# Tuning a nanobody against bat adenovirus E4 ORFC

The target is E4 ORFC, a protein from Bat mastadenovirus A; the sequence used may be just one domain. The binding site is mostly helical, with aromatic and other nonpolar side chains lying among polar ones.

Target sequence: MPEPTEDLCPKCLLFSVLLESDFSAKLRSINAAIAQLLADSLSEFLLQWLQTVHVTVSEQGYIEIVVGISWFYLEPTSALRDMIANSISAFVENFALAYCAAKGEQLTDSDLDNISVTCITGLP

Starting nanobody, 115 residues: QVQLQESGGGLVQAGGSLRLSCAASGSSISRGFVTWYRQAPGKQREWVATMNPYGDIAYASSVEGRFTLSRDNAKNTVYLQMNSLKPEDTAVYYCNLYVQLRSYWGQGTQVTVSS

Modelled complex:
Amino acid sequence: MPEPTEDLCPKCLLFSVLLESDFSAKLRSINAAIAQLLADSLSEFLLQWLQTVHVTVSEQGYIEIVVGISWFYLEPTSALRDMIANSISAFVENFALAYCAAKGEQLTDSDLDNISVTCITGLP
Amino acid sequence: QVQLQESGGGLVQAGGSLRLSCAASGSSISRGFVTWYRQAPGKQREWVATMNPYGDIAYASSVEGRFTLSRDNAKNTVYLQMNSLKPEDTAVYYCNLYVQLRSYWGQGTQVTVSS
Repeated sequence: MPEPTEDLCPKCLLFSVLLESDFSAKLRSINAAIAQLLADSLSEFLLQWLQTVHVTVSEQGYIEIVVGISWFYLEPTSALRDMIANSISAFVENFALAYCAAKGEQLTDSDLDNISVTCITGLP
Repeated sequence: QVQLQESGGGLVQAGGSLRLSCAASGSSISRGFVTWYRQAPGKQREWVATMNPYGDIAYASSVEGRFTLSRDNAKNTVYLQMNSLKPEDTAVYYCNLYVQLRSYWGQGTQVTVSS
């Protein structure tokens, strides 16, 4: 019998935002503090429409941002979960496009493919 | 320069409907996040609804099922259809566009719902 997943937050949705190594390196070459800037900007943005947002960033060979969203009154529907995941993805893409354009750098289709957002709540 | 123009507010009886418009210039609404907020006198600003660049929409629980957000890309305009209005919906409604790491705000449009 497989052991149940540890309950990280009984009323939270968790989202993993992963920027793969090559893309992370590209962004860091432009600004070494870019991971924290993205995390702060994402947190500020999400707090404008969500009641509670927790954002942490980690860096090794890649940038990972974990977003935790708790619903004060009601658990989110699957449609709201998907809307949040897609919104985070759109924000990260728009952030990267705007930041790179301001620095004279262009994103490629391959760069954009290296951004992934996954809801990790309720994992198998 | 990005500018937003809200319109469509007014006085309406409870149970009635209004459609708010937020027309943008200087940037495409399809590339940003469009959000409606509302603020009643003496209260904090309250989130109402958001449309992301992919066209996905989320609503505050207090308005879900009564309000509908939609977009007309040819007119670069977002609409908030407000049905089954209640006196509690009385507020100044503000449109926000978040694009290229910056927020842009309209001037607000007053909605007053009489009982």

Every structure and binding effect described here is predicted by computer, not measured in a laboratory. Residues are numbered sequentially along each chain, without an antibody numbering scheme. A script picks swaps in the nanobody, and each design is compared with the parent, the best design so far.

## N52P/A58L

In the nanobody's CDR2 loop, Asn52 hydrogen-bonds to target Ser87, and Ala58 rests on target Met83. This design is predicted to bind far worse, and no reliable pose emerges. Proline cannot donate a hydrogen bond, and leucine may crowd Met83.

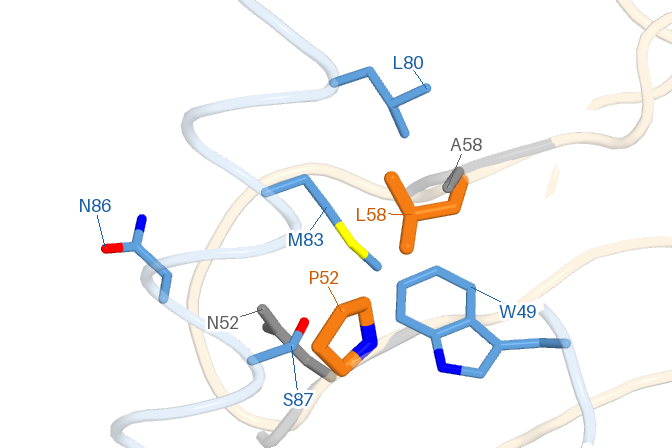
N52P and A58L laid onto the parent's pose near target Met83, Asn86 and Ser87, with old side chains gray, new ones orange and target residues blue. The close-ups each come from a single predicted structure, whose polar contacts are dashed; only those that persist from model to model count as bonds in the text.

## F33I/D56N

Phe33 in CDR1 lies against the target's Phe45, Ser87 and Phe91, while Asp56 in CDR2 touches its Met83 and hydrogen-bonds to its Asn86. The swaps are predicted to diminish binding sharply. The pose is uncertain, but isoleucine may be a poor substitute for a flat ring among aromatic neighbors.

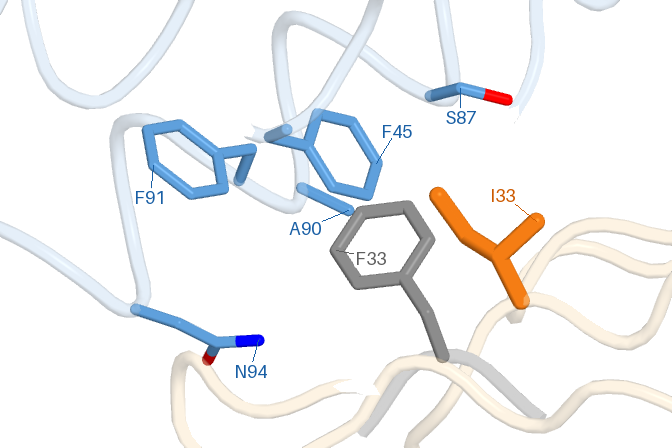
F33I beside target Phe45, Ser87 and Phe91.

## Y54P/L101H

Tyr54 in CDR2 covers target Asn86 and Ala90 and hydrogen-bonds to Glu93; Leu101 in CDR3 meets target Phe95. The pair is predicted to be very harmful, leaving no dependable pose. Proline removes both ring and hydroxyl, and histidine makes a greasy contact more polar.

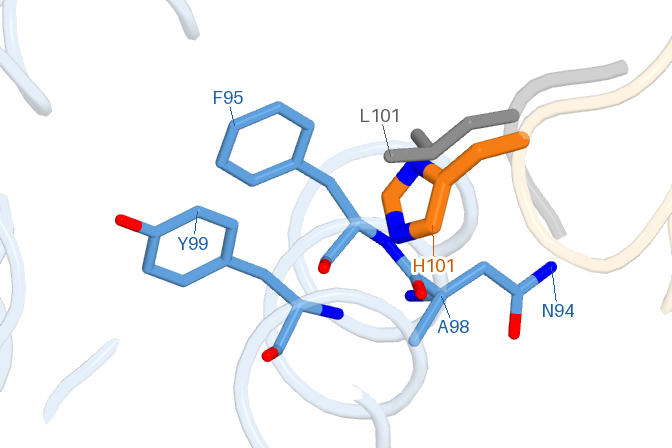
L101H laid onto the parent's pose near target Phe95 and Ala98.

## R31T/N52G

Arg31 in CDR1 bonds to target Asn94 through its own backbone, and Asn52 bonds to target Ser87. By the computed score, the design is far inferior, and its placement is unresolved. Threonine could in principle keep a backbone bond, whereas glycine loses the amide side chain and may loosen CDR2.

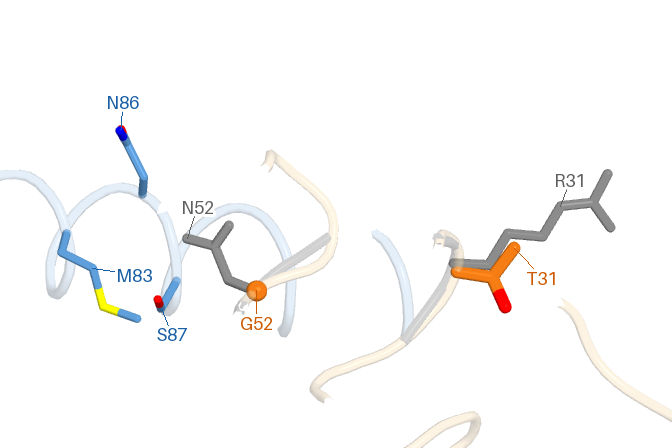
N52G and R31T laid onto the parent's pose, with target Met83, Asn86 and Ser87.

## D56N/L101F

Asp56 contacts the target's Met83 and Asn86, and Leu101 its Phe95. This design is predicted to bind worse, though by a smaller margin than the preceding ones. No trustworthy pose shows whether the lost charge or the bulkier ring matters more.

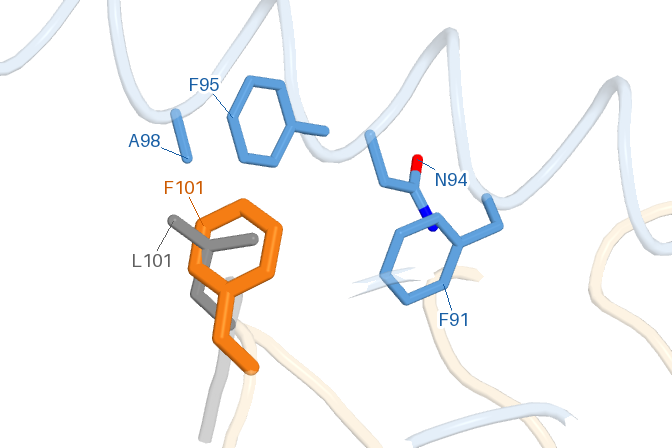
L101F among target Phe91, Asn94, Phe95 and Ala98.

## T50M/Q100L

Thr50 in CDR2 touches target Trp49 and Met83, while Gln100 in CDR3 has no lasting contact. The swaps are predicted to boost binding, and this design becomes the parent.

Met50 lies against Trp49. Leu100 touches target Ala98, and its backbone hydrogen-bonds to target Asn94, although framework Tyr37 loses its hold on target Gln48. Both swaps put nonpolar side chains against nonpolar surface, a plausible source of the gain, but their shares cannot be separated.

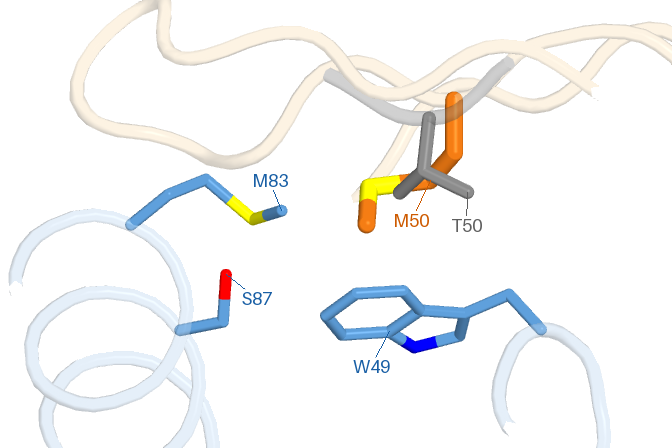
T50M near target Trp49, Met83 and Ser87.

## D56S/Y98Q

Asp56 still meets target Met83 and Asn86, and Tyr98 in CDR3 nestles against target Phe45 and Phe91. The design is predicted to bind much worse and finds no convincing pose. Glutamine probably cannot replace a ring against two phenylalanines, and serine may fall short of Asn86.

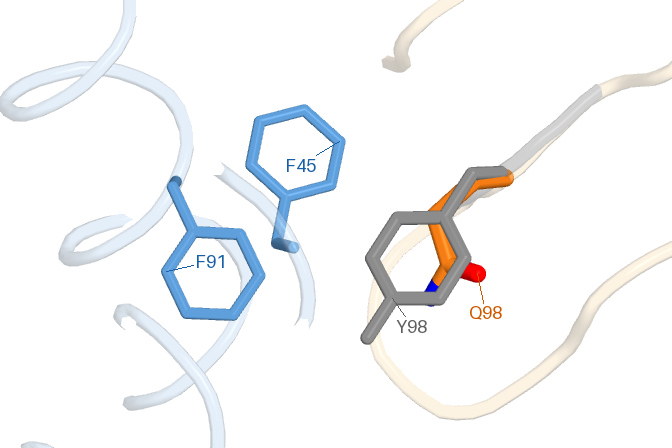
Y98Q laid onto the parent's pose beside target Phe45 and Phe91.

## Y54Q/D56S

In this parent, Tyr54 leans on target Asn86, and Asp56 bonds to that residue while touching target Met83. A steep drop in binding is predicted. The docking is uncertain, but shrinking both side chains may leave Asn86 poorly covered.

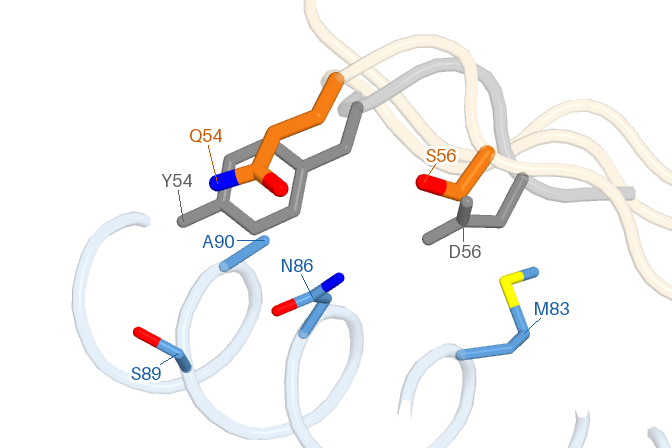
Y54Q and D56S near target Met83, Asn86 and Ala90.

## F33A/P53L

Phe33 contacts the target's Phe45, Ser87, Ala90 and Phe91, and Pro53 in CDR2 also touches Ala90. These swaps are predicted to be severely harmful, with no settled pose. Alanine likely leaves a cavity, while leucine may disturb a turn shaped by proline.

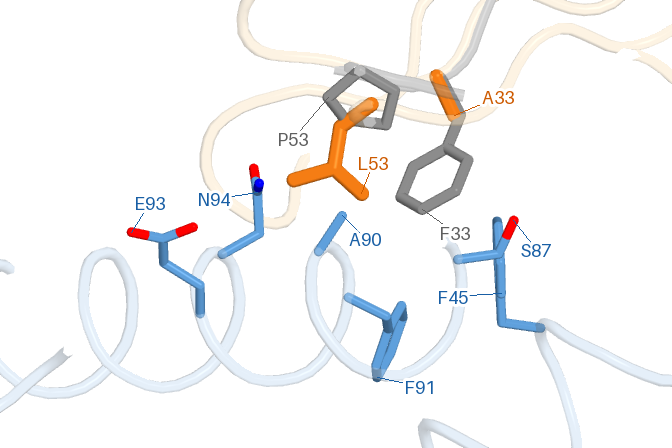
F33A and P53L laid onto the parent's pose near target Phe45, Ser87, Ala90 and Phe91.

## D56H/Y98W

Asp56 sits by target Met83 and Asn86, and Tyr98 by target Phe45 and Phe91. The design is predicted to bind far better and takes over as parent, carrying T50M/Q100L with it.

His56 gives up Met83 but both hydrogen-bonds to Asn86 and lies against it. Trp98 keeps both phenylalanines and extends to target Glu44 and Gln48. In the framework, Tyr37 regains Gln48, and the backbone of Arg45 bonds to target Gln51. Meanwhile Leu100 loses its Asn94 bond, and both Leu100 and Leu101 leave Ala98. Tryptophan's broader ring plausibly fills the site better, though neither swap is tested alone.

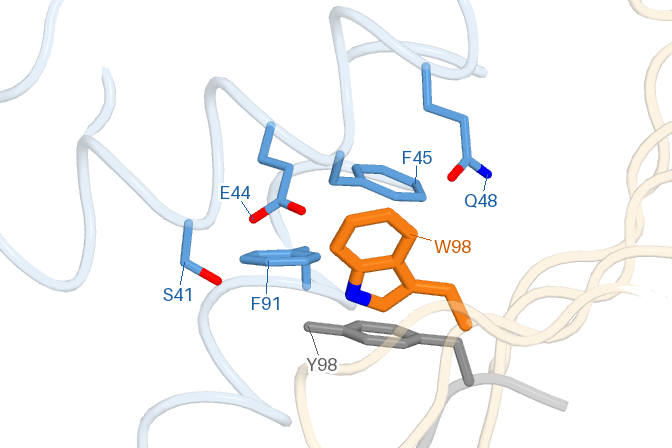
Y98W among target Glu44, Phe45, Gln48 and Phe91.

## F33Y/H56I

Phe33 sits against the target's Phe45, Ser87, Ala90 and Phe91, and His56 engages its Asn86. This design is much inferior by the computed score and lacks a credible pose. Isoleucine cannot keep the side-chain hydrogen bond, and tyrosine's hydroxyl may not fit a snug space.

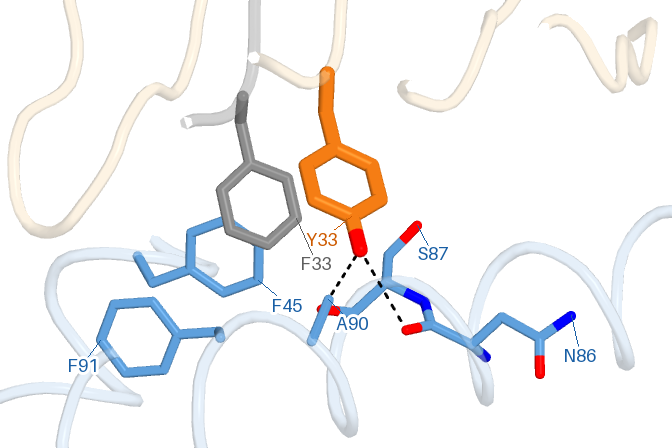
F33Y beside target Phe45, Ser87, Ala90 and Phe91.

## P53S/L101F

Pro53 touches target Ala90, and Leu101 target Phe95. Together the swaps are predicted to diminish binding greatly, and the pose becomes unreliable. Serine may relax the CDR2 turn, or phenylalanine may be the wrong shape beside Phe95.

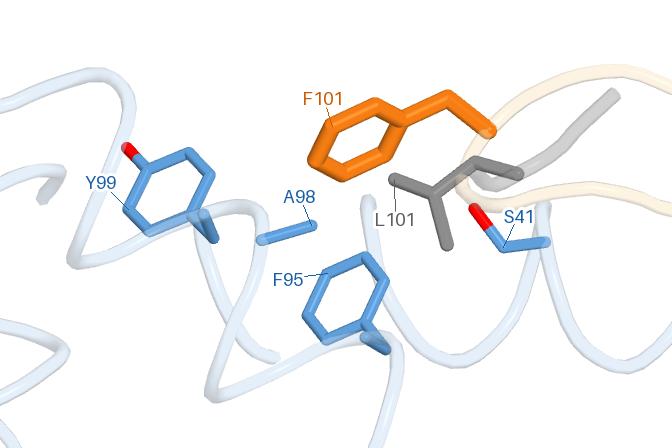
L101F near target Phe95, Ala98 and Tyr99.

## N96H/L101Y

Asn96 in CDR3 hydrogen-bonds to target Gln48, while Leu101 rests on target Phe95. The design is predicted to bind far worse, with no clear placement. Histidine may miss the bond's geometry, and tyrosine, like the other rings tried at 101, may fit less well than leucine.

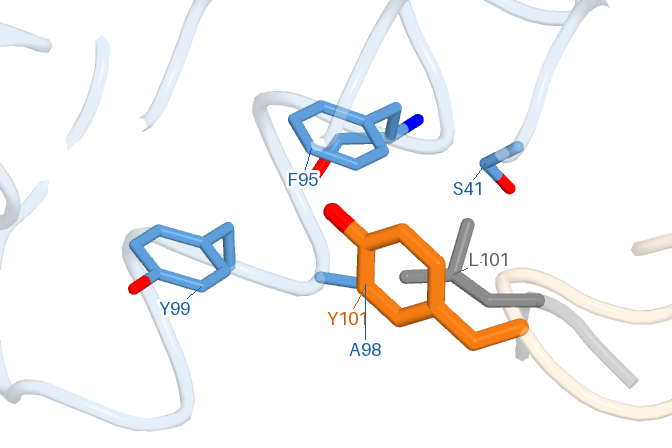
L101Y laid onto the parent's pose near target Phe95, Ala98 and Tyr99.

## F33M/M50K

Phe33 keeps its four contacts, and Met50 now spans the target's Phe45, Trp49 and Met83. The prediction is for much worse binding, without a firm pose. Lysine would push a charge into a hydrophobic patch, and methionine lacks phenylalanine's flat face.

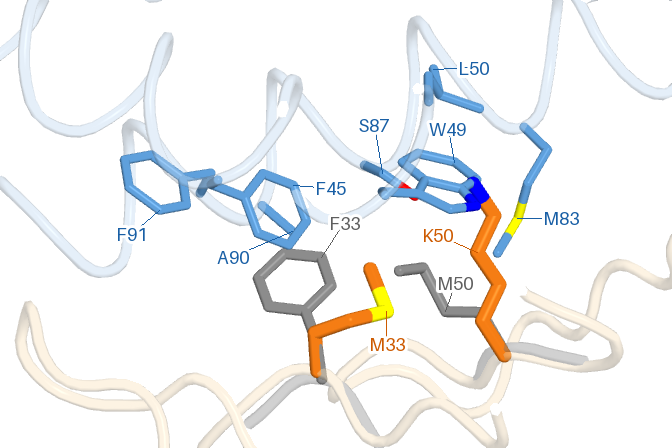
F33M and M50K laid onto the parent's pose near target Phe45, Trp49, Met83 and Phe91.

## N52L/H56Q

Asn52 now touches target Met83 and hydrogen-bonds to Asn86 and Ser87; His56 shares Asn86. The pair is predicted to be highly harmful, and its pose is in doubt. Leucine resembles asparagine in size but cannot make those bonds, while glutamine may cover Asn86 less well than a ring.

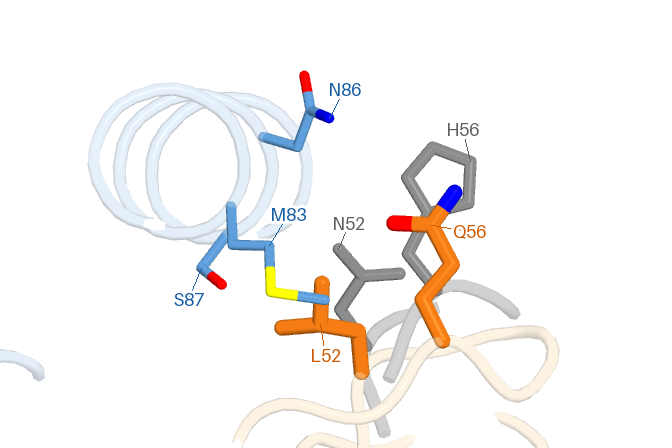
N52L and H56Q beside target Met83, Asn86 and Ser87.

## Y54R/S103R

Tyr54 covers target Asn86 and Ala90 and bonds to Glu93, while Ser103 in CDR3 bonds to target Gln48. Binding is predicted to diminish heavily, and no stable pose appears. Arg54 might pair with Glu93 in principle, but losing the ring or crowding Gln48 with Arg103 may outweigh that.

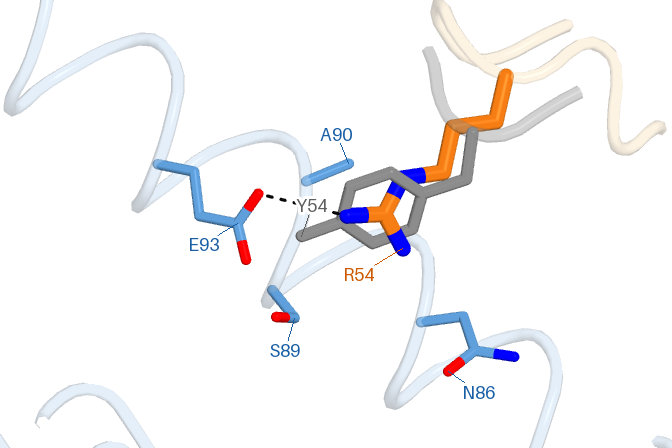
Y54R near target Asn86, Ala90 and Glu93.

## F33E/Y54L

Phe33 contacts the target's Phe45, Ser87, Ala90 and Phe91, and Tyr54 its Asn86, Ala90 and Glu93. By the computed score the design is greatly inferior, its pose undetermined. Burying glutamate beside phenylalanines is probably costly, and leucine cannot bond to Glu93.

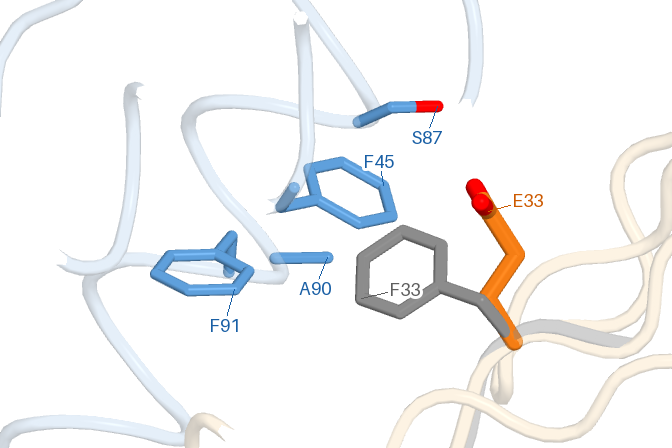
F33E laid onto the parent's pose near target Phe45, Ser87, Ala90 and Phe91.

## H56I/W98L

His56 holds target Asn86, and Trp98 spreads across target Glu44, Phe45, Gln48 and Phe91. This design is predicted to bind much worse and cannot be placed with confidence. Both new side chains are hydrophobic, suggesting that greasiness alone cannot replace a hydrogen bond and a broad ring.

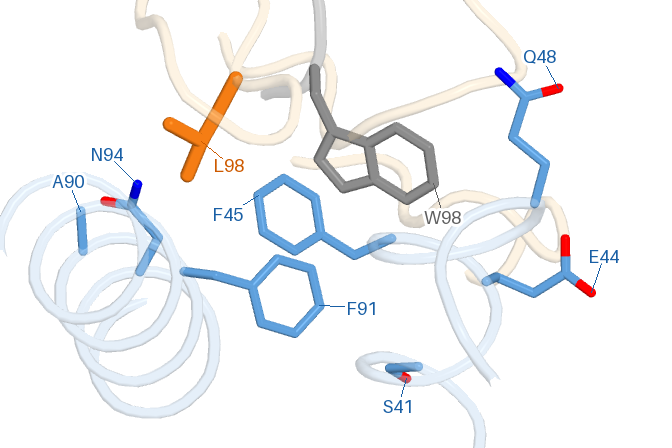
W98L among target Glu44, Phe45, Gln48 and Phe91.

## R31N/A58Q

The backbone of Arg31 bonds to target Asn94, and Ala58 touches target Met83. The swaps are predicted to be very harmful, giving no dependable pose. Glutamine, like leucine earlier, may be too large at 58; the known contacts do not explain any cost at 31.

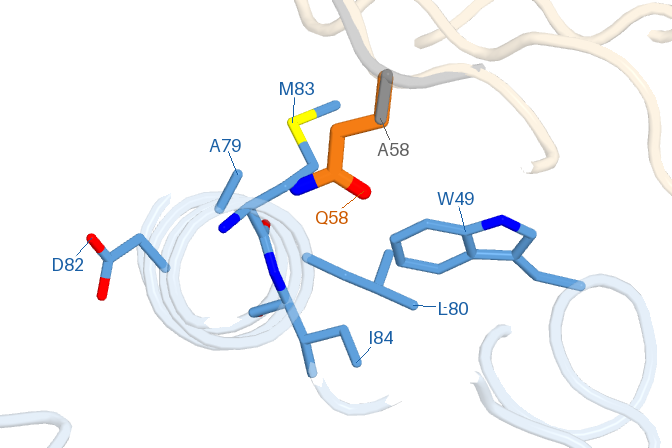
A58Q laid onto the parent's pose near target Trp49, Leu80 and Met83.

## The resulting design

The best design carries T50M/D56H/Y98W/Q100L. It is predicted to bind far better than the starting nanobody, with moderate confidence in the modelled interface.

Final sequence: QVQLQESGGGLVQAGGSLRLSCAASGSSISRGFVTWYRQAPGKQREWVAMMNPYGHIAYASSVEGRFTLSRDNAKNTVYLQMNSLKPEDTAVYYCNLWVLLRSYWGQGTQVTVSS

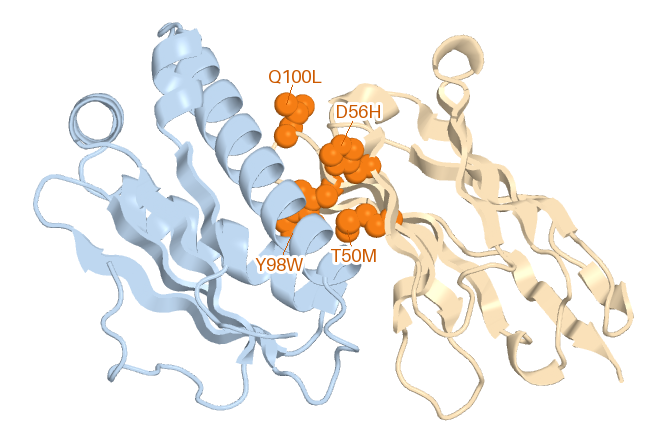
The whole final complex, with the target pale blue, the nanobody pale orange and side chains that differ from the start as orange spheres.

## What this target wants

Because swaps always come in pairs, preferences at single positions are inferences. The predictions favor aromatic rings against the target's Phe45 and Phe91: phenylalanine at nanobody position 33 and tryptophan at 98. Beside them, nonpolar Met50 and framework Trp47 cover target Trp49, and Leu101 meets target Phe95. Leu100 arrives with a predicted gain but has no steady contact in the final model.

Around the target's Asn86, Ser87 and Glu93, the predictions favor hydrogen-bonding side chains: Asn52, His56 and Tyr54. Compact Pro53 and Ala58 suit the close approach to target Ala90 and Met83. Target Gln48 is held by bonds from Tyr37, Asn96 and Ser103, and target Asn94 by the backbone of Arg31.

The predictions disfavor designs that put charge at 33 or 50, remove the ring at 33, 54 or 98, strip hydrogen bonding from 52 or 56, replace Pro53, enlarge Ala58, or put a ring at 101.